Residue replacements in an antibody Fv against a clostridial KOW domain protein

The target was a KOW domain-containing protein from Clostridia.

Target sequence, possibly a single domain: MLRRGTVVVSLKGHDQGTLMCVLGVNEKAVLVCDGRERKLSKPKSKNPKHIRPLDRYLSEEQLRTDKQIRKALKLIAEE

Starting Fv, with heavy (HC) and light (LC) chains each numbered sequentially: VH: QVQLVQSGSEVKKPGASVKVSCKASGYTFTDYVISWVRQAPGQGLEWMGWIVPDNGVTKYGNNLQGRVTVTTDTSTATAYMEVRSLTSDDTAVYYCARDGSKTFTLSIDVWGQGTLVTVSS VL: DVVMTQSPLSLPVTLGQPASISCRSSQSKPPPGLLVNYNWFQQRPGQSPRRLIYKKSKRSSGVPDRFSGSGSGTTFTLKISRVEAEDVGIYYCMQEMVSQSTFGQGTKVEIK

Folding the sequences together gives this model.
């Protein structure tokens, strides 16, 4: 399910294969960030077909800062 | 019991196309990526590409020069792989395999039985 | 492109003795946040491949505990603590990514 906190993997583009988290969802786009190139203050709008949601979720605590997001996504990517 | 059952062996002439089917059972088809891998006689494994069944997004290996198309039919839980413009270098066993889940494994875990495609004049 | 290099390519072993296969990835350090997985497969004569190890060291369900995987950096190792007759076959390492997946060349294990 795509919701705030959902971890997704990029399927297309120069960021393919990287993990990101969802900040918000609308009918045609998903707002994502990774705490690196796509920071909390400037998230990227992604086409839902270009991401694959995982059954992993960041908590609101983990979503507080870019550093916490980077740390959480790195641990998931390295599992 | 998770199973991937592939269509039978094929003999083709150079320049023809082949389409291999892969019927999945024992799991929710749209939860997993399907990868295709081939193995020429006496040779190693070569990754061909993958497809995400629920949205049709694909990725292909560079070694196939745009001649491969993979598709799925979610209503029958079946994946398909087509190779066009066959040459004798395409003689191989073609495998479908269940790959990458929502549980974040990104790992091929179940293989079909393989489909031998022989390309000869 | 990523290249996975296995060593040795041929491994004659004595029954009951250990065996070790190594695999090296040409990708020295993946970018941060990149989803990467390292696997080992066994292909017995005349059969489809079977997953032994994923995530470098996790044994797949139903795989005997004489198989173990390890790795650090770019080098990954499959060990068989005591080779049995049923272990004859070809072993492949694999690096999986969204953008590409790459197998090693294979290591043929046979009883001498």
């Amino acid at each position: 399910m795509l919701r705030r906190g959902t971890v997704v993997v990029s399927l297309k583009g120069h960021d393919q294969g990287t993990l990101m988290c969802v900040l918000g969802v609308n009918e045609k786009a998903v707002l994502v960030c990774d705490g690196r190139e796509r920071k909390l203050s400037k998230p990227k709008s992604k086409n839902p077909k270009h991401i694959r949601p995982l059954d992993r979720y960041l908590s609101e605590e983990q979503l507080r800062t870019d550093k916490q997001i980077r740390k959480a996504l790195k641990l998931i990517a390295e599992e | 019991q998770v199973q991937l059952v592939q269509s039978g062996s094929e003999v083709k002439k150079p320049g023809a196309s082949v389409k291999v089917s892969c019927k999945a059972s024992g799991y929710t088809f749209t939860d997993y990526v399907i990868s295709w891998v081939r193995q020429a006689p006496g040779q190693g494994l070569e990754w061909m590409g993958w497809i995400v069944p629920d949205n049709g997004v694909t990725k292909y290996g560079n070694n196939l020069q745009g001649r491969v198309t993979v598709t799925t039919d979610t209503s029958t839980a079946t994946a398909y792989m087509e190779v066009r413009s066959l040459t004798s270098d395409d003689t191989a066993v073609y495998y479908c395999a269940r790959d990458g889940s929502k549980t974040f494994t990104l790992s091929i875990d179940v293989w079909g039985q393989g489909t031998l495609v022989t390309v000869s004049s | 492109d990523v290249v996975m290099t296995q060593s040795p390519l041929s491994l004659p072993v004595t029954l009951g003795q250990p065996a070790s296969i190594s695999c090296r990835s040409s990708q020295s350090k993946p970018p941060p946040g990149l989803l990467v997985n390292y696997n080992w497969f066994q292909q017995r004569p005349g059969q489809s491949p079977r997953r032994l190890i994923y995530k470098k060291s996790k044994r797949s369900s139903g795989v005997p505990d004489r198989f173990s995987g390890s790795g650090s950096g770019t080098t990954f190792t499959l060990k068989i603590s005591r080779v049995e007759a049923e272990d004859v076959g070809i072993y492949y390492c694999m690096q999986e990514m969204v953008s590409q997946s790459t197998f090693g060349q294979g290591t043929k294990v046979e009883i001498k």

All structures and binding outcomes here came from prediction, and none was measured.

The first design carried LC V98Q in CDR-L3 and was predicted to bind far more loosely than its parent, the starting Fv. Val98 had rested against the target's Leu11 and Gly17, whereas with glutamine no reliable pose emerged. A longer, polar side chain probably suited this small apolar patch poorly.

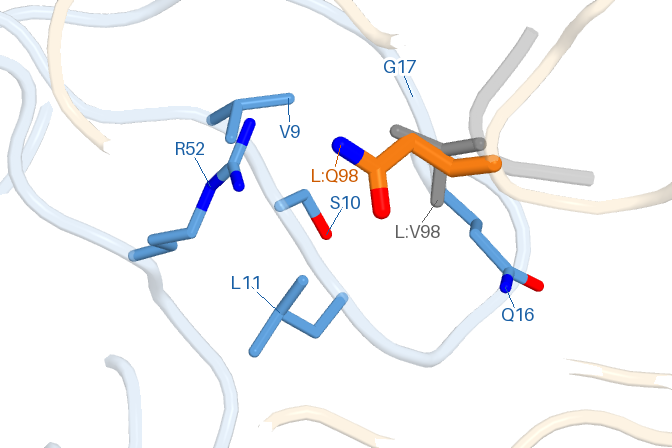
LC V98Q near target Leu11, Gln16 and Gly17, with the old side chain gray, the new one orange and target residues blue. Each close-up shows one of several predicted models, with close polar atoms joined by dashes; some don't hold up in repeat predictions, and the text doesn't count them.

The next design combined HC N55S in CDR-H2 with LC V98P. All told, it was predicted to bind more weakly than the parent. HC Asn55 had hydrogen-bonded to the backbone of target Lys49, but the shorter serine made no lasting contact. LC Pro98 kept target Gly17 while trading Leu11 for Val9. This design alone could not apportion the loss.

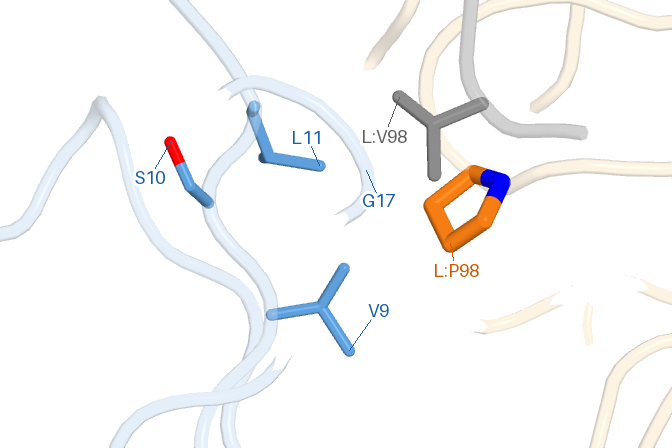
LC V98P with target Val9, Leu11 and Gly17.

Binding was then evaluated for LC V98P alone, which hurt it in the prediction. Proline again left target Leu11 for Val9. Although HC Asn55 was still present, its bond to target Lys49 disappeared, as did the contact of HC Val57 with target Lys12. Proline was thus enough to cause a loss, perhaps by shifting how the whole Fv sat.

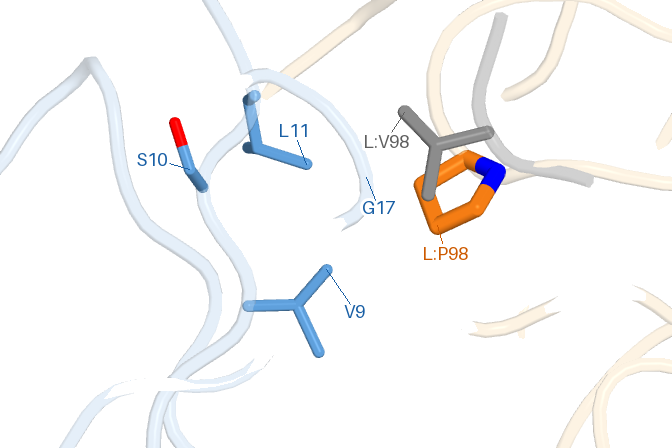
LC V98P beside target Val9, Ser10, Leu11 and Gly17.

With HC G100E in CDR-H3, predicted binding was much like the parent's. Glycine had only grazed target Arg52, and glutamate formed no salt bridge or other stable contact. Neighboring HC Ser101 gained a hydrogen bond to Arg52, to no net benefit.

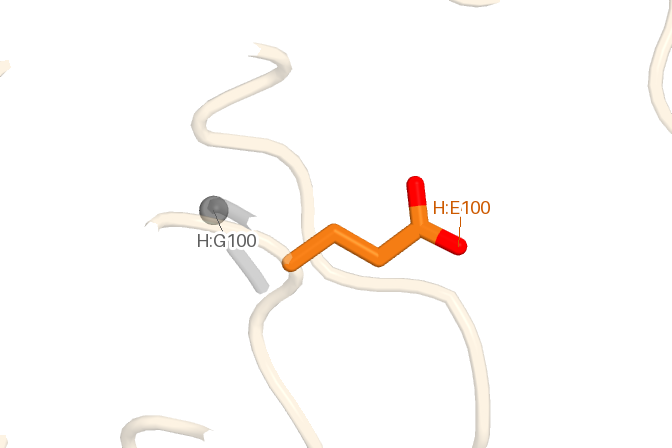
HC G100E, with no target residue close enough to be drawn.

The design pairing HC S101R with HC K102N was, on balance, predicted to bind no differently. Ser101 had made no steady contact, while arginine lay against target Arg52, bringing like charges together. Asn102 lost the lysine's backbone hydrogen bond to target Asp55 and merely brushed Leu54 and Asp55. New contacts, including a backbone bond from HC Thr30 to Arg52, may have offset these costs.

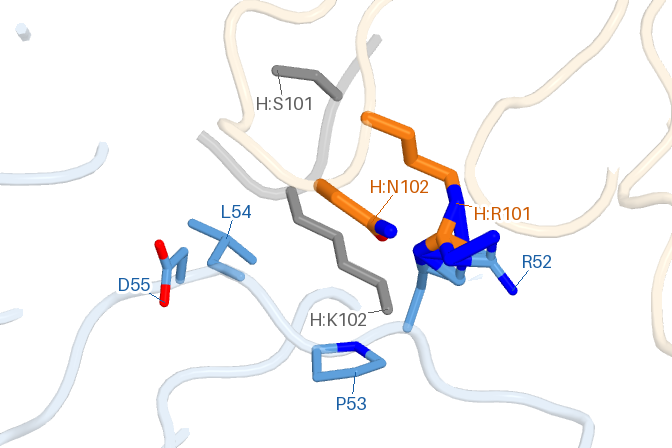
HC S101R and K102N with target Arg52, Leu54 and Asp55.

LC G33S, in CDR-L1, neither helped nor hurt predicted binding. Serine preserved the glycine's main-chain hydrogen bond with target Leu19. Such a bond needs no particular side chain, which probably explained the tolerance. The starting Fv remained the parent.

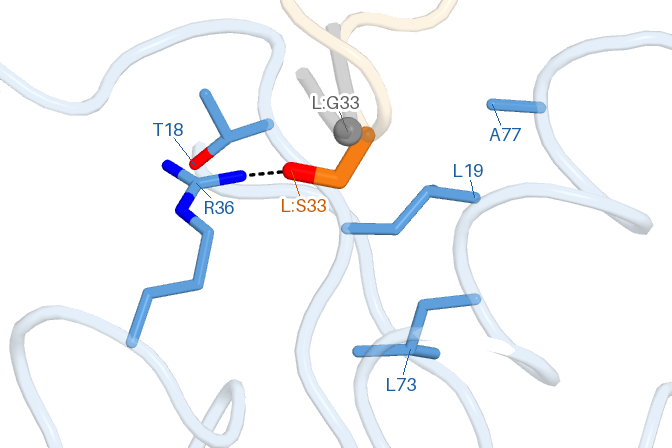
LC G33S near target Thr18, Leu19 and Arg36.

As for HC F104W in CDR-H3, it was expected to bind about as tightly as the parent. Phenylalanine had packed against target Leu54 and Ile76, and tryptophan kept Leu54 but exchanged Ile76 for Glu79. Either aromatic ring seemed able to cover the leucine.

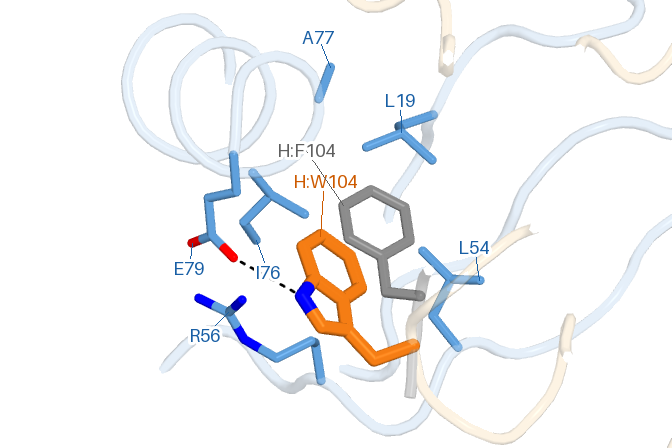
HC F104W with target Leu54, Ile76 and Glu79.

Overall, the HC V57W design was predicted to bind more weakly. Valine, in CDR-H2, had touched target Leu11 and Lys12. Tryptophan kept Lys12, reached Lys49 and His50, and hydrogen-bonded to the Lys49 backbone, but lost Leu11. Giving up a hydrophobic partner for polar surface with a much bulkier ring may have been a poor exchange.

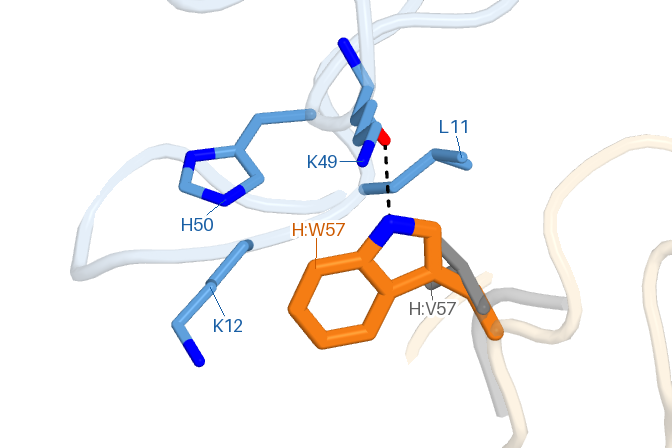
HC V57W with target Leu11, Lys12, Lys49 and His50.

Binding was evaluated for HC D99F in CDR-H3, which improved it in the prediction. Neither aspartate nor phenylalanine held a steady contact with the target, so the effect was presumably indirect, perhaps through the shape of the loop. HC Asn55, Lys59 and Thr105 gained packing against target Lys49, Gln16 and Leu54, respectively, while HC Val57 lost Leu11. This design became the parent.

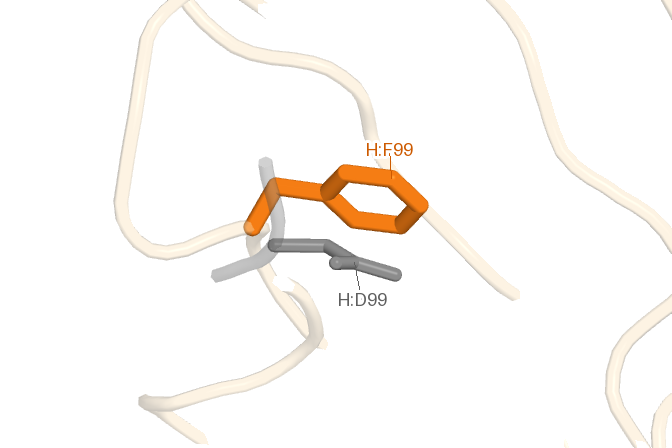
HC D99F, with no target residue within drawing range.

With HC V52T in CDR-H2, the modelled affinity stayed near that of the new parent. Valine had lightly touched target Leu11 and Arg52, and the similarly shaped threonine settled against Arg52. Its hydroxyl found no hydrogen-bond partner on the target, and the replacement was not kept.

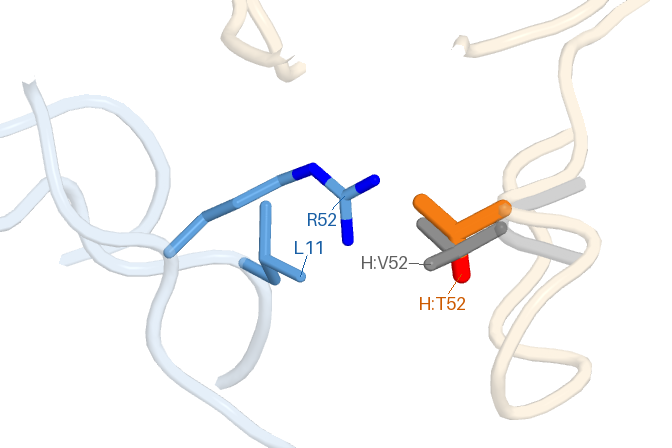
HC V52T with target Leu11 and Arg52.

The next design joined HC K102P to LC P30L in CDR-L1 and, all told, was predicted to bind more strongly. In this parent the Lys102 backbone had bonded to target Arg52, which proline only skimmed. LC position 30 had no stable contact before or after. HC Trp50 and Val57 gained target Leu11 and HC Thr103 gained Asp55, while the Gln16 contact of HC Lys59 and the Leu54 contact of HC Thr105 lapsed. Altered loop shapes could have been responsible, but neither replacement was tested alone. Both were carried forward.

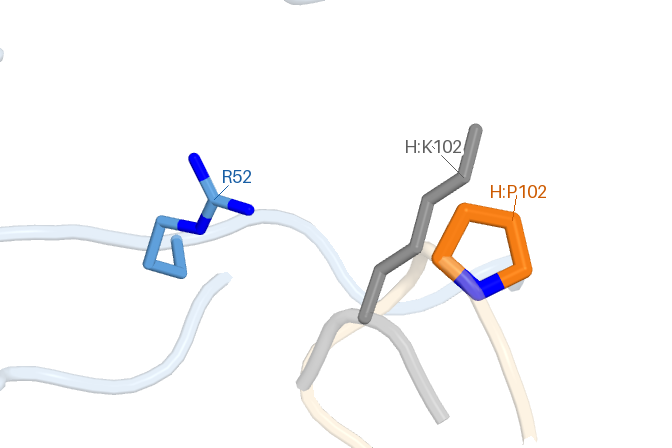
HC K102P beside target Arg52.

HC T103D, in CDR-H3, hurt predicted binding severely. Threonine had lain against target Leu54 and Asp55, and aspartate held on to neither. A carboxylate would be poorly solvated against the leucine and repelled by the target's aspartate, a likely reason for the loss.

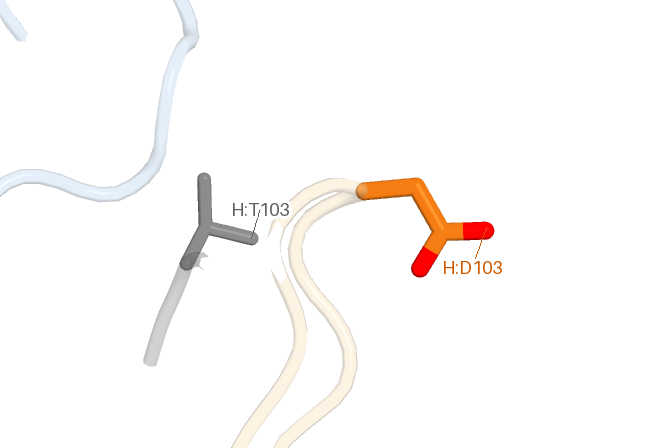
HC T103D, with the old binder laid onto the new pose and no target residue close enough to be drawn.

For HC P102V together with LC K56Y in CDR-L2, the prediction was much looser binding. The light touch at HC position 102 moved from target Arg52 to Pro53, Leu54 and Asp55, and LC Tyr56 lost the lysine's faint contact with target Glu78. HC Asp54 also lost its salt bridge to Arg52, and HC Val57 and Phe104 left Leu11. These wider losses may have mattered, though neither replacement could be singled out.

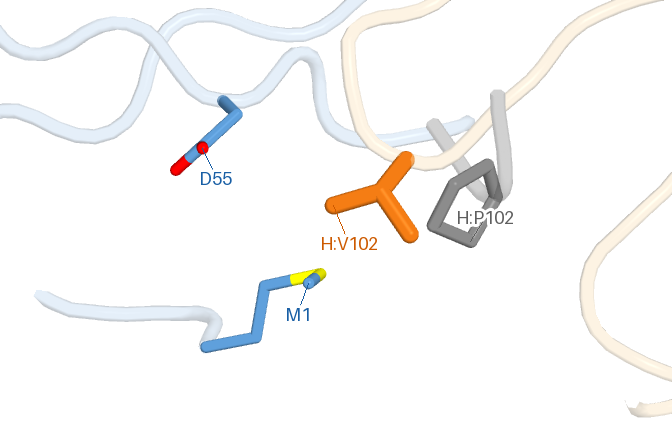
HC P102V with target Met1 and Asp55.

Taken as a whole, the LC V98F design was predicted to bind far more weakly. Phenylalanine retained the valine's contacts with target Leu11 and Gly17 and added Gln16, but HC Trp50 lost Leu11. Since glutamine and proline had also fared poorly, the site appeared to need valine's compact shape as well as its apolar character.

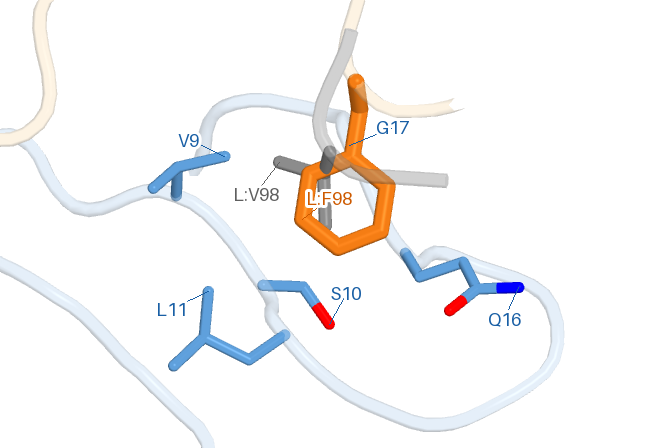
LC V98F with target Leu11, Gln16 and Gly17.

Binding was evaluated for LC G33F, which left it essentially unchanged in the prediction. The main-chain bond with target Leu19 survived, and the ring spread across target Asp34, Arg36, Arg70, Leu73 and Lys74. There was evidently room for bulk, but covering this mostly charged surface may have offered a phenyl ring little reward.

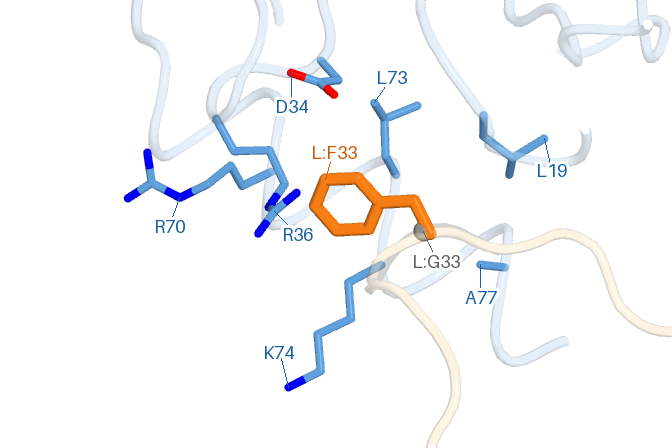
LC G33F with target Leu19, Asp34, Arg36, Arg70, Leu73 and Lys74.

With LC K55Y in CDR-L2, the Fv was expected to bind more loosely than the parent. Both lysine and tyrosine made only glancing contact with target Glu79, so the contacts did not explain the drop. Losing a positive charge near the target's acidic end was one possibility.

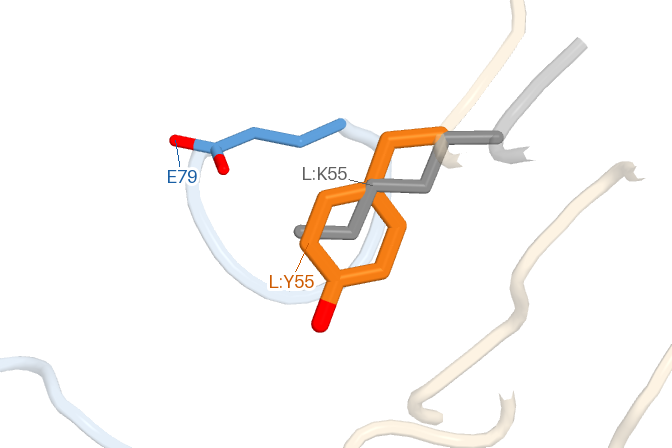
LC K55Y beside target Glu79.

All told, the LC G33N design was predicted to bind more strongly. Asparagine kept the main-chain bond with target Leu19, added a side-chain hydrogen bond to that residue's backbone, and packed against Thr18. Serine and phenylalanine had lacked this added bond, so the amide plausibly supplied the gain. Elsewhere, HC Asp31 gained a backbone bond to target Arg52 as HC Asp54 lost its salt bridge there. The replacement was kept.

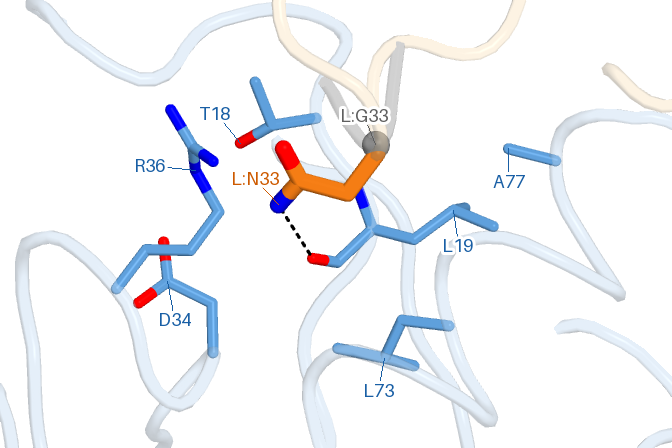
LC G33N with target Thr18, Leu19 and Arg36.

This was the best design overall, carrying HC D99F and K102P with LC P30L and G33N. It was predicted to bind far better than the starting Fv, with a confidently modelled interface.

Final sequences: VH: QVQLVQSGSEVKKPGASVKVSCKASGYTFTDYVISWVRQAPGQGLEWMGWIVPDNGVTKYGNNLQGRVTVTTDTSTATAYMEVRSLTSDDTAVYYCARFGSPTFTLSIDVWGQGTLVTVSS VL: DVVMTQSPLSLPVTLGQPASISCRSSQSKLPPNLLVNYNWFQQRPGQSPRRLIYKKSKRSSGVPDRFSGSGSGTTFTLKISRVEAEDVGIYYCMQEMVSQSTFGQGTKVEIK

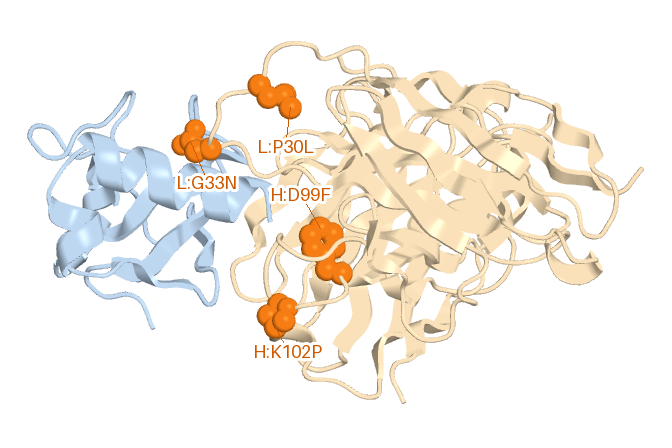
The final complex, with the target pale blue, the binder pale orange and side chains that differ from the start as orange spheres.

The predictions favored a binder that paired with the target's backbone at Gly17 and Leu19, through LC Leu35 and an asparagine at LC position 33. They also favored apolar cover for target Leu11, supplied by a compact valine at LC position 98 together with HC Trp50 and Phe104. Target Leu54 was met by the uncharged HC Thr103 and Thr105. Polar contacts completed the interface, with the backbones of HC Asp31 and Pro102 bonding to target Arg52, HC Asn55 to the Lys49 backbone, and HC Lys59 to Gln16. Away from direct contact, the models preferred phenylalanine to aspartate at HC position 99, and they favored HC Pro102 with LC Leu30 as a pair.

The predictions disfavored glutamine, proline or phenylalanine at LC position 98, aspartate at HC position 103, tryptophan at HC position 57, tyrosine at LC position 55, and HC Val102 combined with LC Tyr56. Larger rings that simply touched more of the target brought no predicted gain.